The target is the VCBS repeat-containing protein of Maribellus luteus, possibly a single domain of it.

Target sequence: MFAQDIEFQKKSLECDFENVIHFSIDESIIADFNGDGINDTAVFRKENKTSGIIIKHGQTEETVSLGFGKDFAHLTDFNWVDFWGLVKDSTTYEMVFNETDILGDTIISLKNPSIVVRKEEAGGGVITLKNGIYIWIHQSD

Starting minibinder sequence: LDELLEEYKFLRAEYKAARERYREARDSGDADAEELRELRVKQFERRIEARKAFKELRRARQAAQ

Predicted starting complex, target first:
């Protein structure tokens, strides 16, 4: 990955987040994603024609798989992702649409450190744990 | 508020057009590296402008409540 590519990716994240750390999809992300006080590990994996994110909870050893051909919100894979990151902000935004217009965005609370995934030229979304389930916060046009 | 919304809509449309031009050039395989870089930078700049306009609109909507 060229240095100029990383610079564009970091600026893209800094436009949308105040406390964010850029990672390449080859890098693991370590944070307390489930809020139990013990760091968890997220990895991005490509398998044949699909992809996904695997999160291992450090306290319980529980493994959560997102994508890999299974529904996660409107997604079945993460093949489109160029880079990802760790979001430590306590709030973020969710894009709200109607038929022909953007109504705006809403402010969403983030209780725990969260994962952002991005296509370089677009927004993408945030993955956060809510009520025991990882959910998608949509941030792309 | 109406002027801010129209400004945002304009910049969003400019961003989406620049994004599409970049994607078409990237996916075609015909554009050289310098052309791709220029299109990439332009769509990025348009995105930043659109996002700034949207934040201003959001701030104005909150102040009106």
């Amino acid at each position: 990955m060229f240095a100029q590519d990383i610079e564009f990716q970091k600026k893209s994240l800094e436009c949308d987040f105040e406390n964010v750390i850029h990672f390449s999809i080859d890098e693991s992300i370590i944070a307390d994603f489930n809020g139990d006080g013990i760091n968890d590990t997220a990895v991005f994996r490509k398998e044949n024609k699909t992809s996904g994110i695997i999160i291992k909870h450090g306290q319980t050893e529980e493994t959560v798989s997102l994508g890999f051909g299974k529904d996660f919100a409107h997604l079945t894979d993460f093949n489109w992702v160029d880079f990802w990151g760790l979001v430590k902000d306590s709030t973020t935004y969710e894009m709200v649409f109607n038929e022909t217009d953007i109504l705006g965005d809403t402010i969403i609370s983030l209780k725990n450190p969260s994962i952002v995934v991005r296509k370089e030229e677009a927004g993408g979304g945030v993955i956060t744990l809510k009520n025991g389930i990882y959910i998608w916060i949509h941030q792309s046009d | 508020l109406d002027e801010l919304l129209e400004e945002y809509k304009f910049l969003r449309a400019e961003y989406k057009a620049a994004r599409e031009r970049y994607r078409e050039a990237r996916d075609s395989g015909d554009a050289d590296a310098e052309e791709l870089r220029e299109l990439r930078v332009k769509q990025f700049e348009r995105r930043i402008e659109a996002r700034k306009a949207f934040k201003e609109l959001r701030r104005a909507r909150q102040a009106a409540q």

All structures and binding outcomes here are computed predictions, not measurements.

In the first trial, the F44Y variant is predicted to be less able to bind the target. On the binder's second helix, F44 rests against target F8, K11 and S12. Tyrosine keeps F8 but exchanges the other two for Q9 and E120, hydrogen bonding to the E120 backbone, while binder Y22 loses touch with target E121. The hydroxyl may draw the ring out of a better position. The starting design remains the running best.

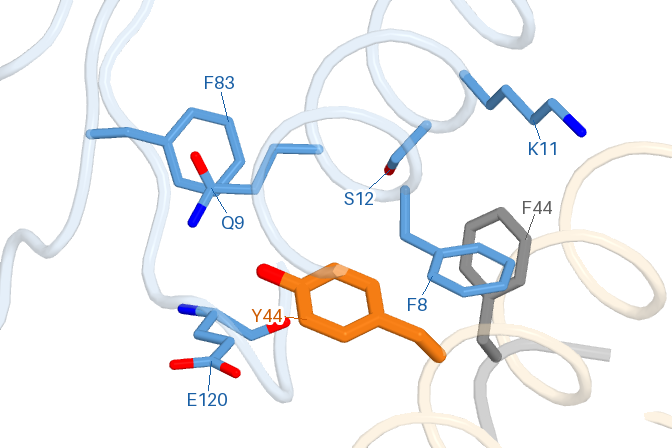
F44Y with target F8, K11, S12 and E120; the old side chain is gray, the new one orange and target residues blue. Dashes in these pictures mark polar contacts in a single prediction; some don't hold up in repeat predictions, and the text doesn't count them.

Pairing Y8F with R51E greatly weakens predicted affinity. Binder Y8, on the first helix, only grazes target M95 and I102, whereas R51, on the second, lies against C15 and Y93 and forms salt bridges with D16 and D105. The variant cannot be placed reliably on the target. Repulsion between the new glutamate and those aspartates is plausible, though neither replacement is tested alone. Both are dropped.

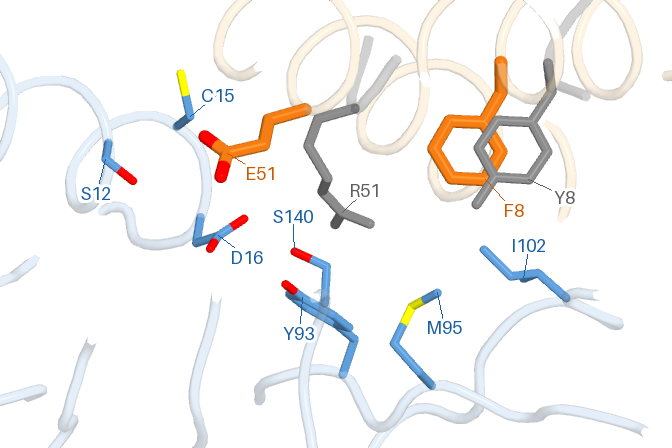
R51E and Y8F with target D16, Y93, M95 and I102.

R23N with R26H is likely a setback for binding. Both first-helix arginines form salt bridges with target E121, although R26 also lies near the like-charged K119. No dependable model of the new complex emerges, but asparagine and histidine are shorter and largely uncharged, so weaker attraction to E121 is a reasonable inference. The arginines stay.

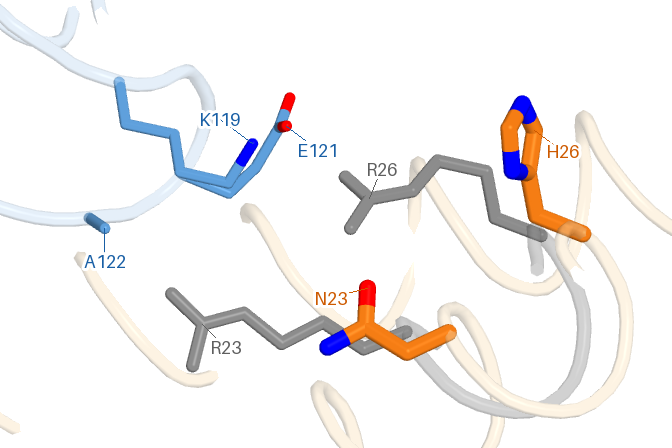
R23N and R26H with target K119 and E121.

With R12Y and R19Q, the modelled complex weakens. On the binder's first helix, R12 lies against target I102 and D141 and pairs with the charge of D141; tyrosine touches L103 instead. At binder position 19, glutamine trades packing against target E121 for a hydrogen bond to its backbone. Removing two positive charges from an acidic neighbourhood may outweigh these new contacts, and the pair is discarded.

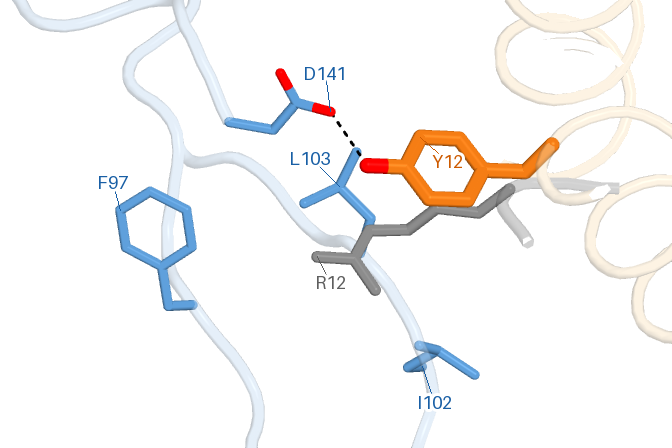
R12Y with target I102, L103 and D141.

The variant combining R12Y, R23Y, E38A and K52E is expected to bind less well. Binder Y12 now hydrogen bonds to target D141, and Y23 meets K119 and the E120 backbone, but both arginine salt bridges are gone, as is that of binder R26. Positions 38 and 52 have no lasting target contact before or after. Binder R40, Q43 and R47 gain polar contacts with target E121 or A122, apparently too little to compensate. The running best is unchanged.

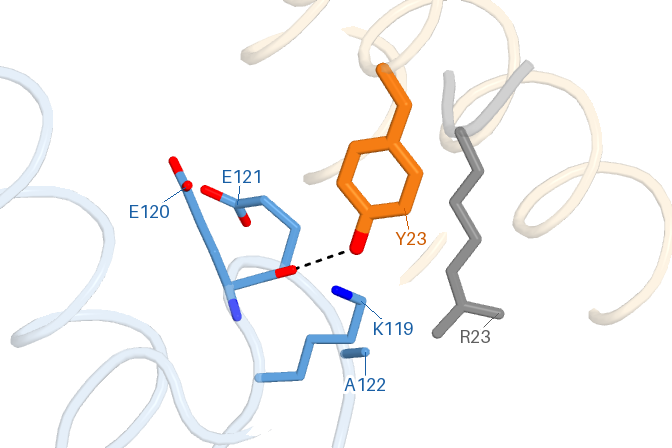
R23Y with target K119, E120 and E121.

Y15L, on its own, lowers predicted affinity. Binder Y15 hydrogen bonds from the first helix to the backbone of target E121, a bond that a leucine side chain cannot make. The variant's placement is too uncertain to yield contacts, but the result suggests that this position needs a polar group with some reach. Tyrosine is retained.

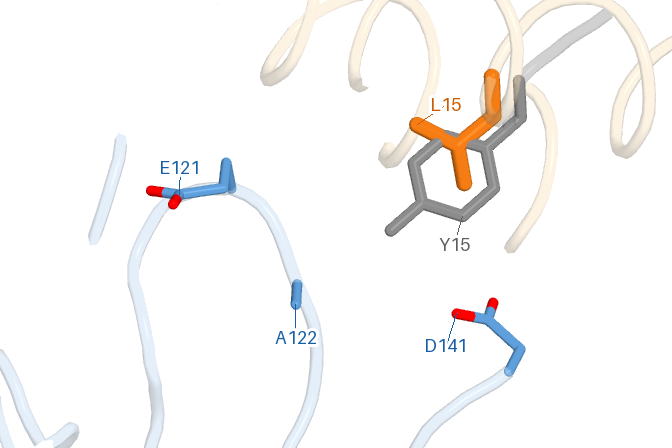
Y15L with target E121, A122 and D141.

R26K is likely a wash. Like arginine, lysine at this binder position forms a salt bridge with target E121 while sitting close to the positive K119. Conserving the charge seems to conserve the balance, and the loss of a hydrogen bond between binder R37 and target Q4 has little apparent effect. The replacement is not carried forward.

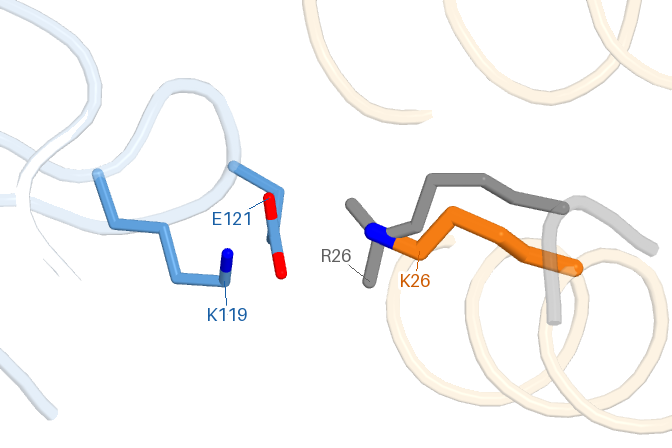
R26K with target K119 and E121.

Owing to R23M, the predicted complex weakens. Binder R23 both lies against target E121 and pairs with its charge, whereas methionine, long but neutral, holds no steady contact. Binder R12 also loses its packing against target D141, and R37 its bond to Q4. This single replacement suggests that length alone does not suffice at position 23, and arginine stays.

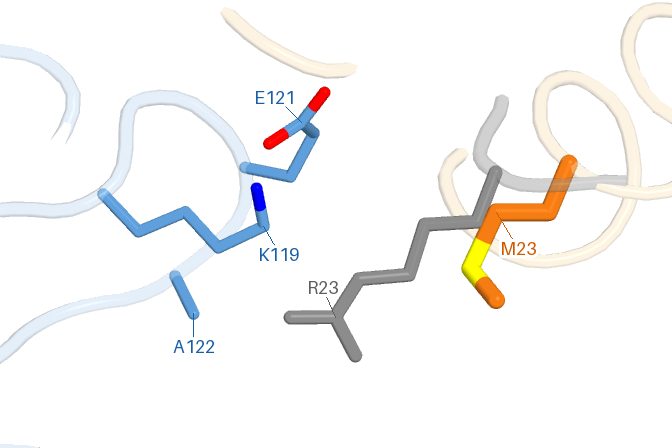
R23M with target K119, E121 and A122.

Together, Y15H and R51Q are predicted to leave the binder better able to bind. Binder H15 preserves the hydrogen bond to the target E121 backbone and adds one to D141. Binder Q51 gives up salt bridges with target D16 and D105, but fits against S12 and C15 and hydrogen bonds to D16 and to both the side chain and backbone of S12. Elsewhere, binder R19 gains a bond to the E121 backbone, while R26 disengages from E121 and K119. Shorter polar side chains may fit these sites more closely, though the credit cannot be divided. This variant becomes the running best.

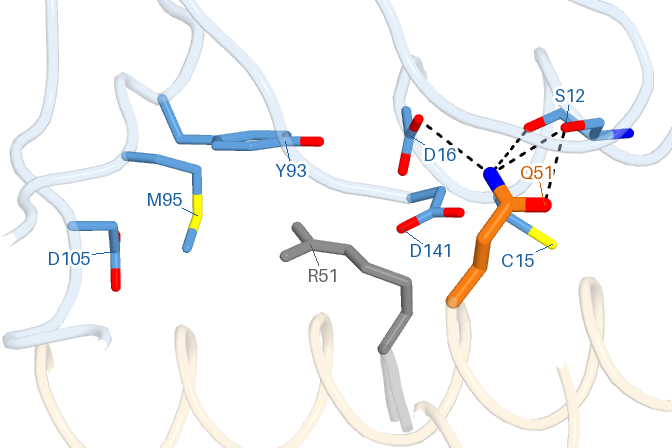
R51Q with target S12, C15, D16 and D105.

F54H improves predicted affinity. In the running best, F54 on the binder's second helix sits against target Y93 and M95. Histidine keeps both contacts and adds a hydrogen bond to D105, and neighbouring binder K55 gains a salt bridge with target E18. A ring with polar nitrogens appears to suit a site where hydrophobic side chains border a carboxylate. The replacement joins the running best.

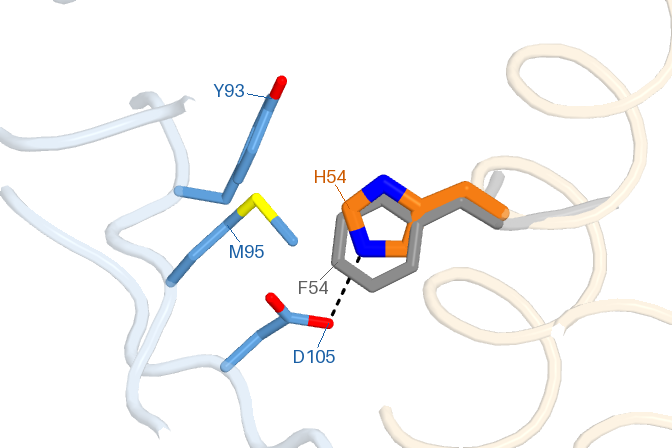
F54H with target Y93, M95 and D105.

R19D with Q62L is likely a step backward. Aspartate at binder position 19 still touches target E121, but loses the backbone hydrogen bond and sets one negative charge beside another. Near the end of the second helix, leucine loses the contact of Q62 with target I107, and binder R61 releases the L103 backbone. Either replacement could be responsible, and neither is kept.

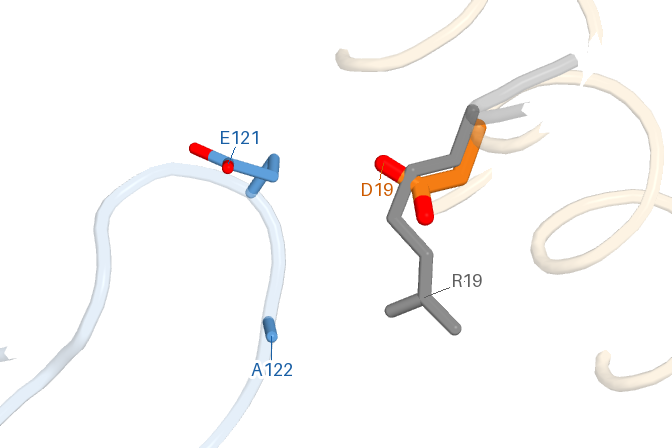
R19D with target E121 and A122.

Under R12E, R23A, K52F and R58W, the computed complex weakens sharply. Binder positions 12 and 23 disengage, forfeiting salt bridges with target D101 and E121. Binder F52 only brushes target C15, which lysine lay against, and W58 keeps D105 while trading Y93 for I107. Salt bridges from binder K55 and R61 also vanish. Stripping so much positive charge from a binder facing acidic residues probably contributes, and the set is rejected.

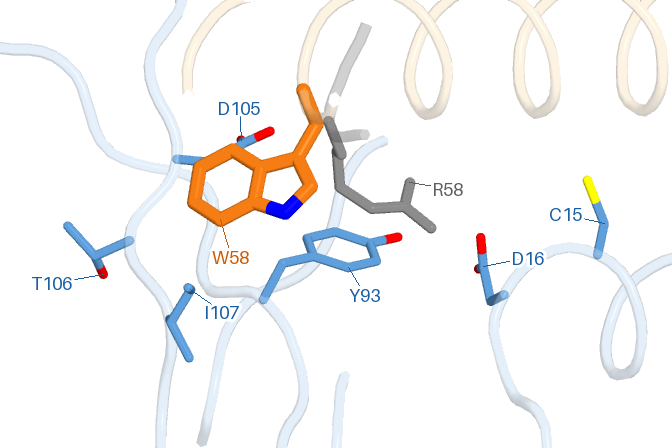
R58W with target Y93, D105 and I107.

The I48S variant is expected to be far less able to bind. Midway along the binder's second helix, I48 nestles among F8, K11, S12 and C15 of a target helix. Serine retains only a glancing contact with K11, and binder R47 loses its contact with target F8. So large an effect from one replacement suggests that nonpolar bulk here anchors the interface. Isoleucine stays.

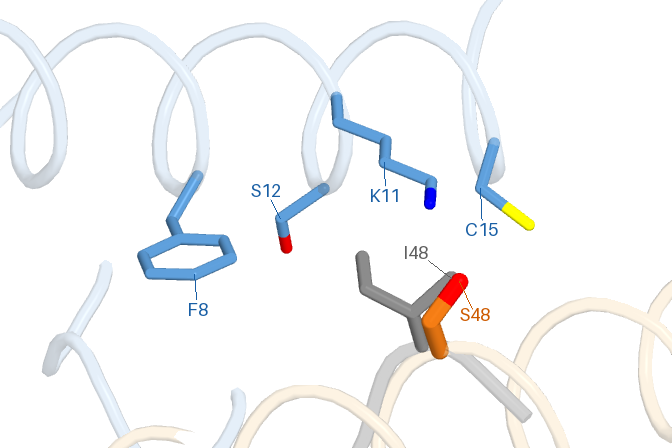
I48S with target F8, K11, S12 and C15.

Combining Y8Q, R47N, K55H and R61L markedly reduces predicted affinity. Binder R47 lies against target F8, E121 and A122 and bonds to the A122 backbone, whereas asparagine scarcely reaches the surface. Leucine loses the bonds of binder R61 to target D105 and the L103 backbone. Binder Q8 shifts from target L103 to I102, and H55 exchanges the E18 salt bridge for hydrogen bonds to C15 and D16. Losing the two arginines is a plausible cause, though not isolated. None of these replacements is kept.

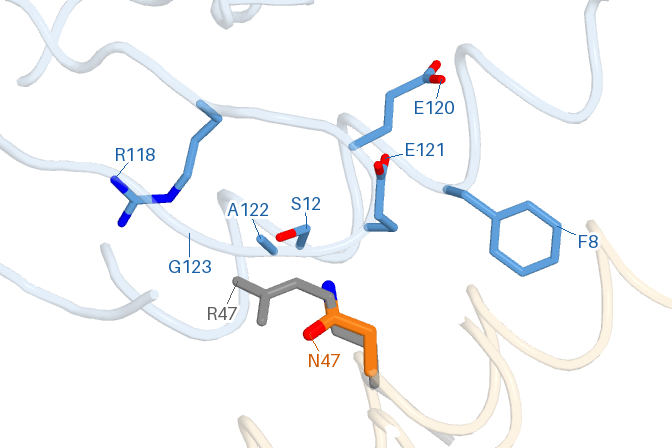
R47N with target F8, E120, E121 and A122.

The combination of A31V, R40K, K55Q and E56R is likely an improvement. Binder K40 keeps the salt bridges with target D5 and E120, while Q55 loses the one with E18 and only skims C15. Binder positions 31, in the loop, and 56, on the second helix, have no stable target contact in either form. Target D5 gains a salt bridge with binder R37 and packing from F44, but the contacts at the replaced positions do not explain the result. All four enter the running best.

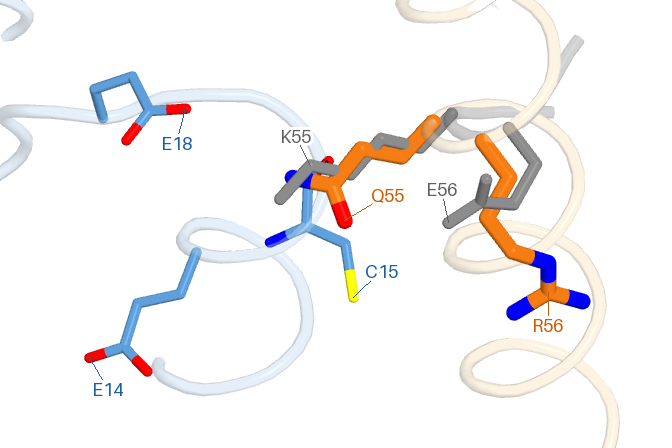
K55Q and E56R with target E14, C15 and E18.

With H54D, the modelled complex weakens. Binder H54 lies against target Y93 and hydrogen bonds to D105; aspartate does neither and brings its negative charge close to D105. Loss of the ring and repulsion probably both matter, and a new contact between binder R47 and target D141 does not offset them. Histidine is retained.

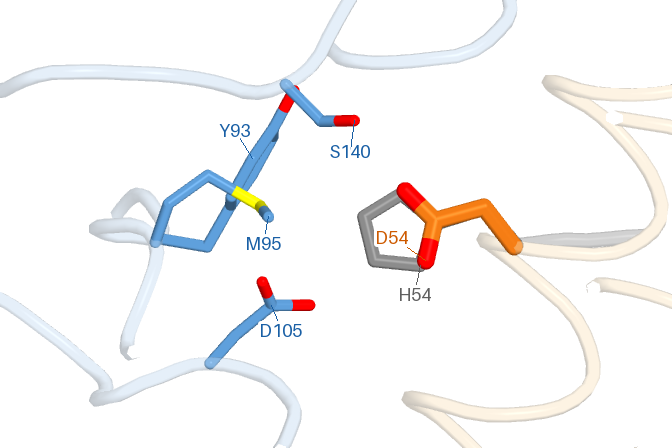
H54D with target Y93, M95 and D105.

The best design overall comes from the fifteenth trial and carries Y15H, A31V, R40K, R51Q, F54H, K55Q and E56R. It is predicted to bind far better than the starting design, and its interface is modelled with confidence.

Final sequence: LDELLEEYKFLRAEHKAARERYREARDSGDVDAEELRELKVKQFERRIEAQKAHQRLRRARQAAQ

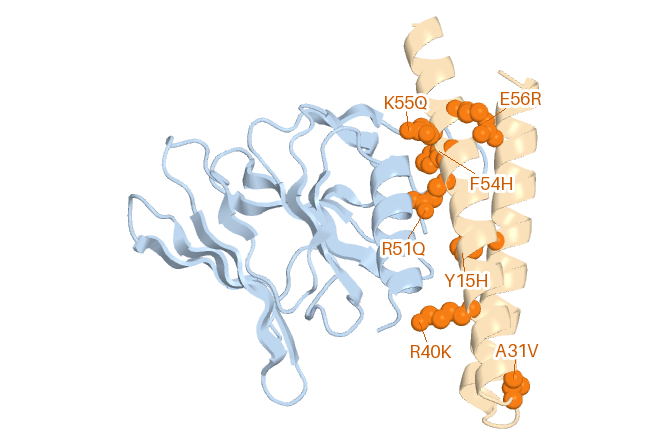
The whole final complex, with the target pale blue, the binder pale orange and side chains that differ from the start as orange spheres.

Against this target, the predictions favor a nonpolar anchor surrounded by positive charges and hydrogen bond donors. On the binder's second helix, I48 supplies bulk against target K11, S12 and C15, and phenylalanine is preferred to tyrosine at position 44, beside target F8. Histidine at binder position 54 serves both target Y93 and D105. Glutamine at 51, facing target S12 and D16, and histidine at 15, bonding to the E121 backbone, are favored as a pair.

Around these, the predictions favor arginine at binder position 23 for target E121. With less direct evidence, they also favor arginine at 12 for D141, at 19 and 47 for the E121 and A122 loop, and at 61 for the L103 backbone, with a positive side chain at 40 for D5 and E120. They disfavor shrinking position 48 to serine, placing leucine at 15, neutralizing 23, and introducing acidic side chains at 12, 19, 51 or 54, where the target presents negative charges of its own.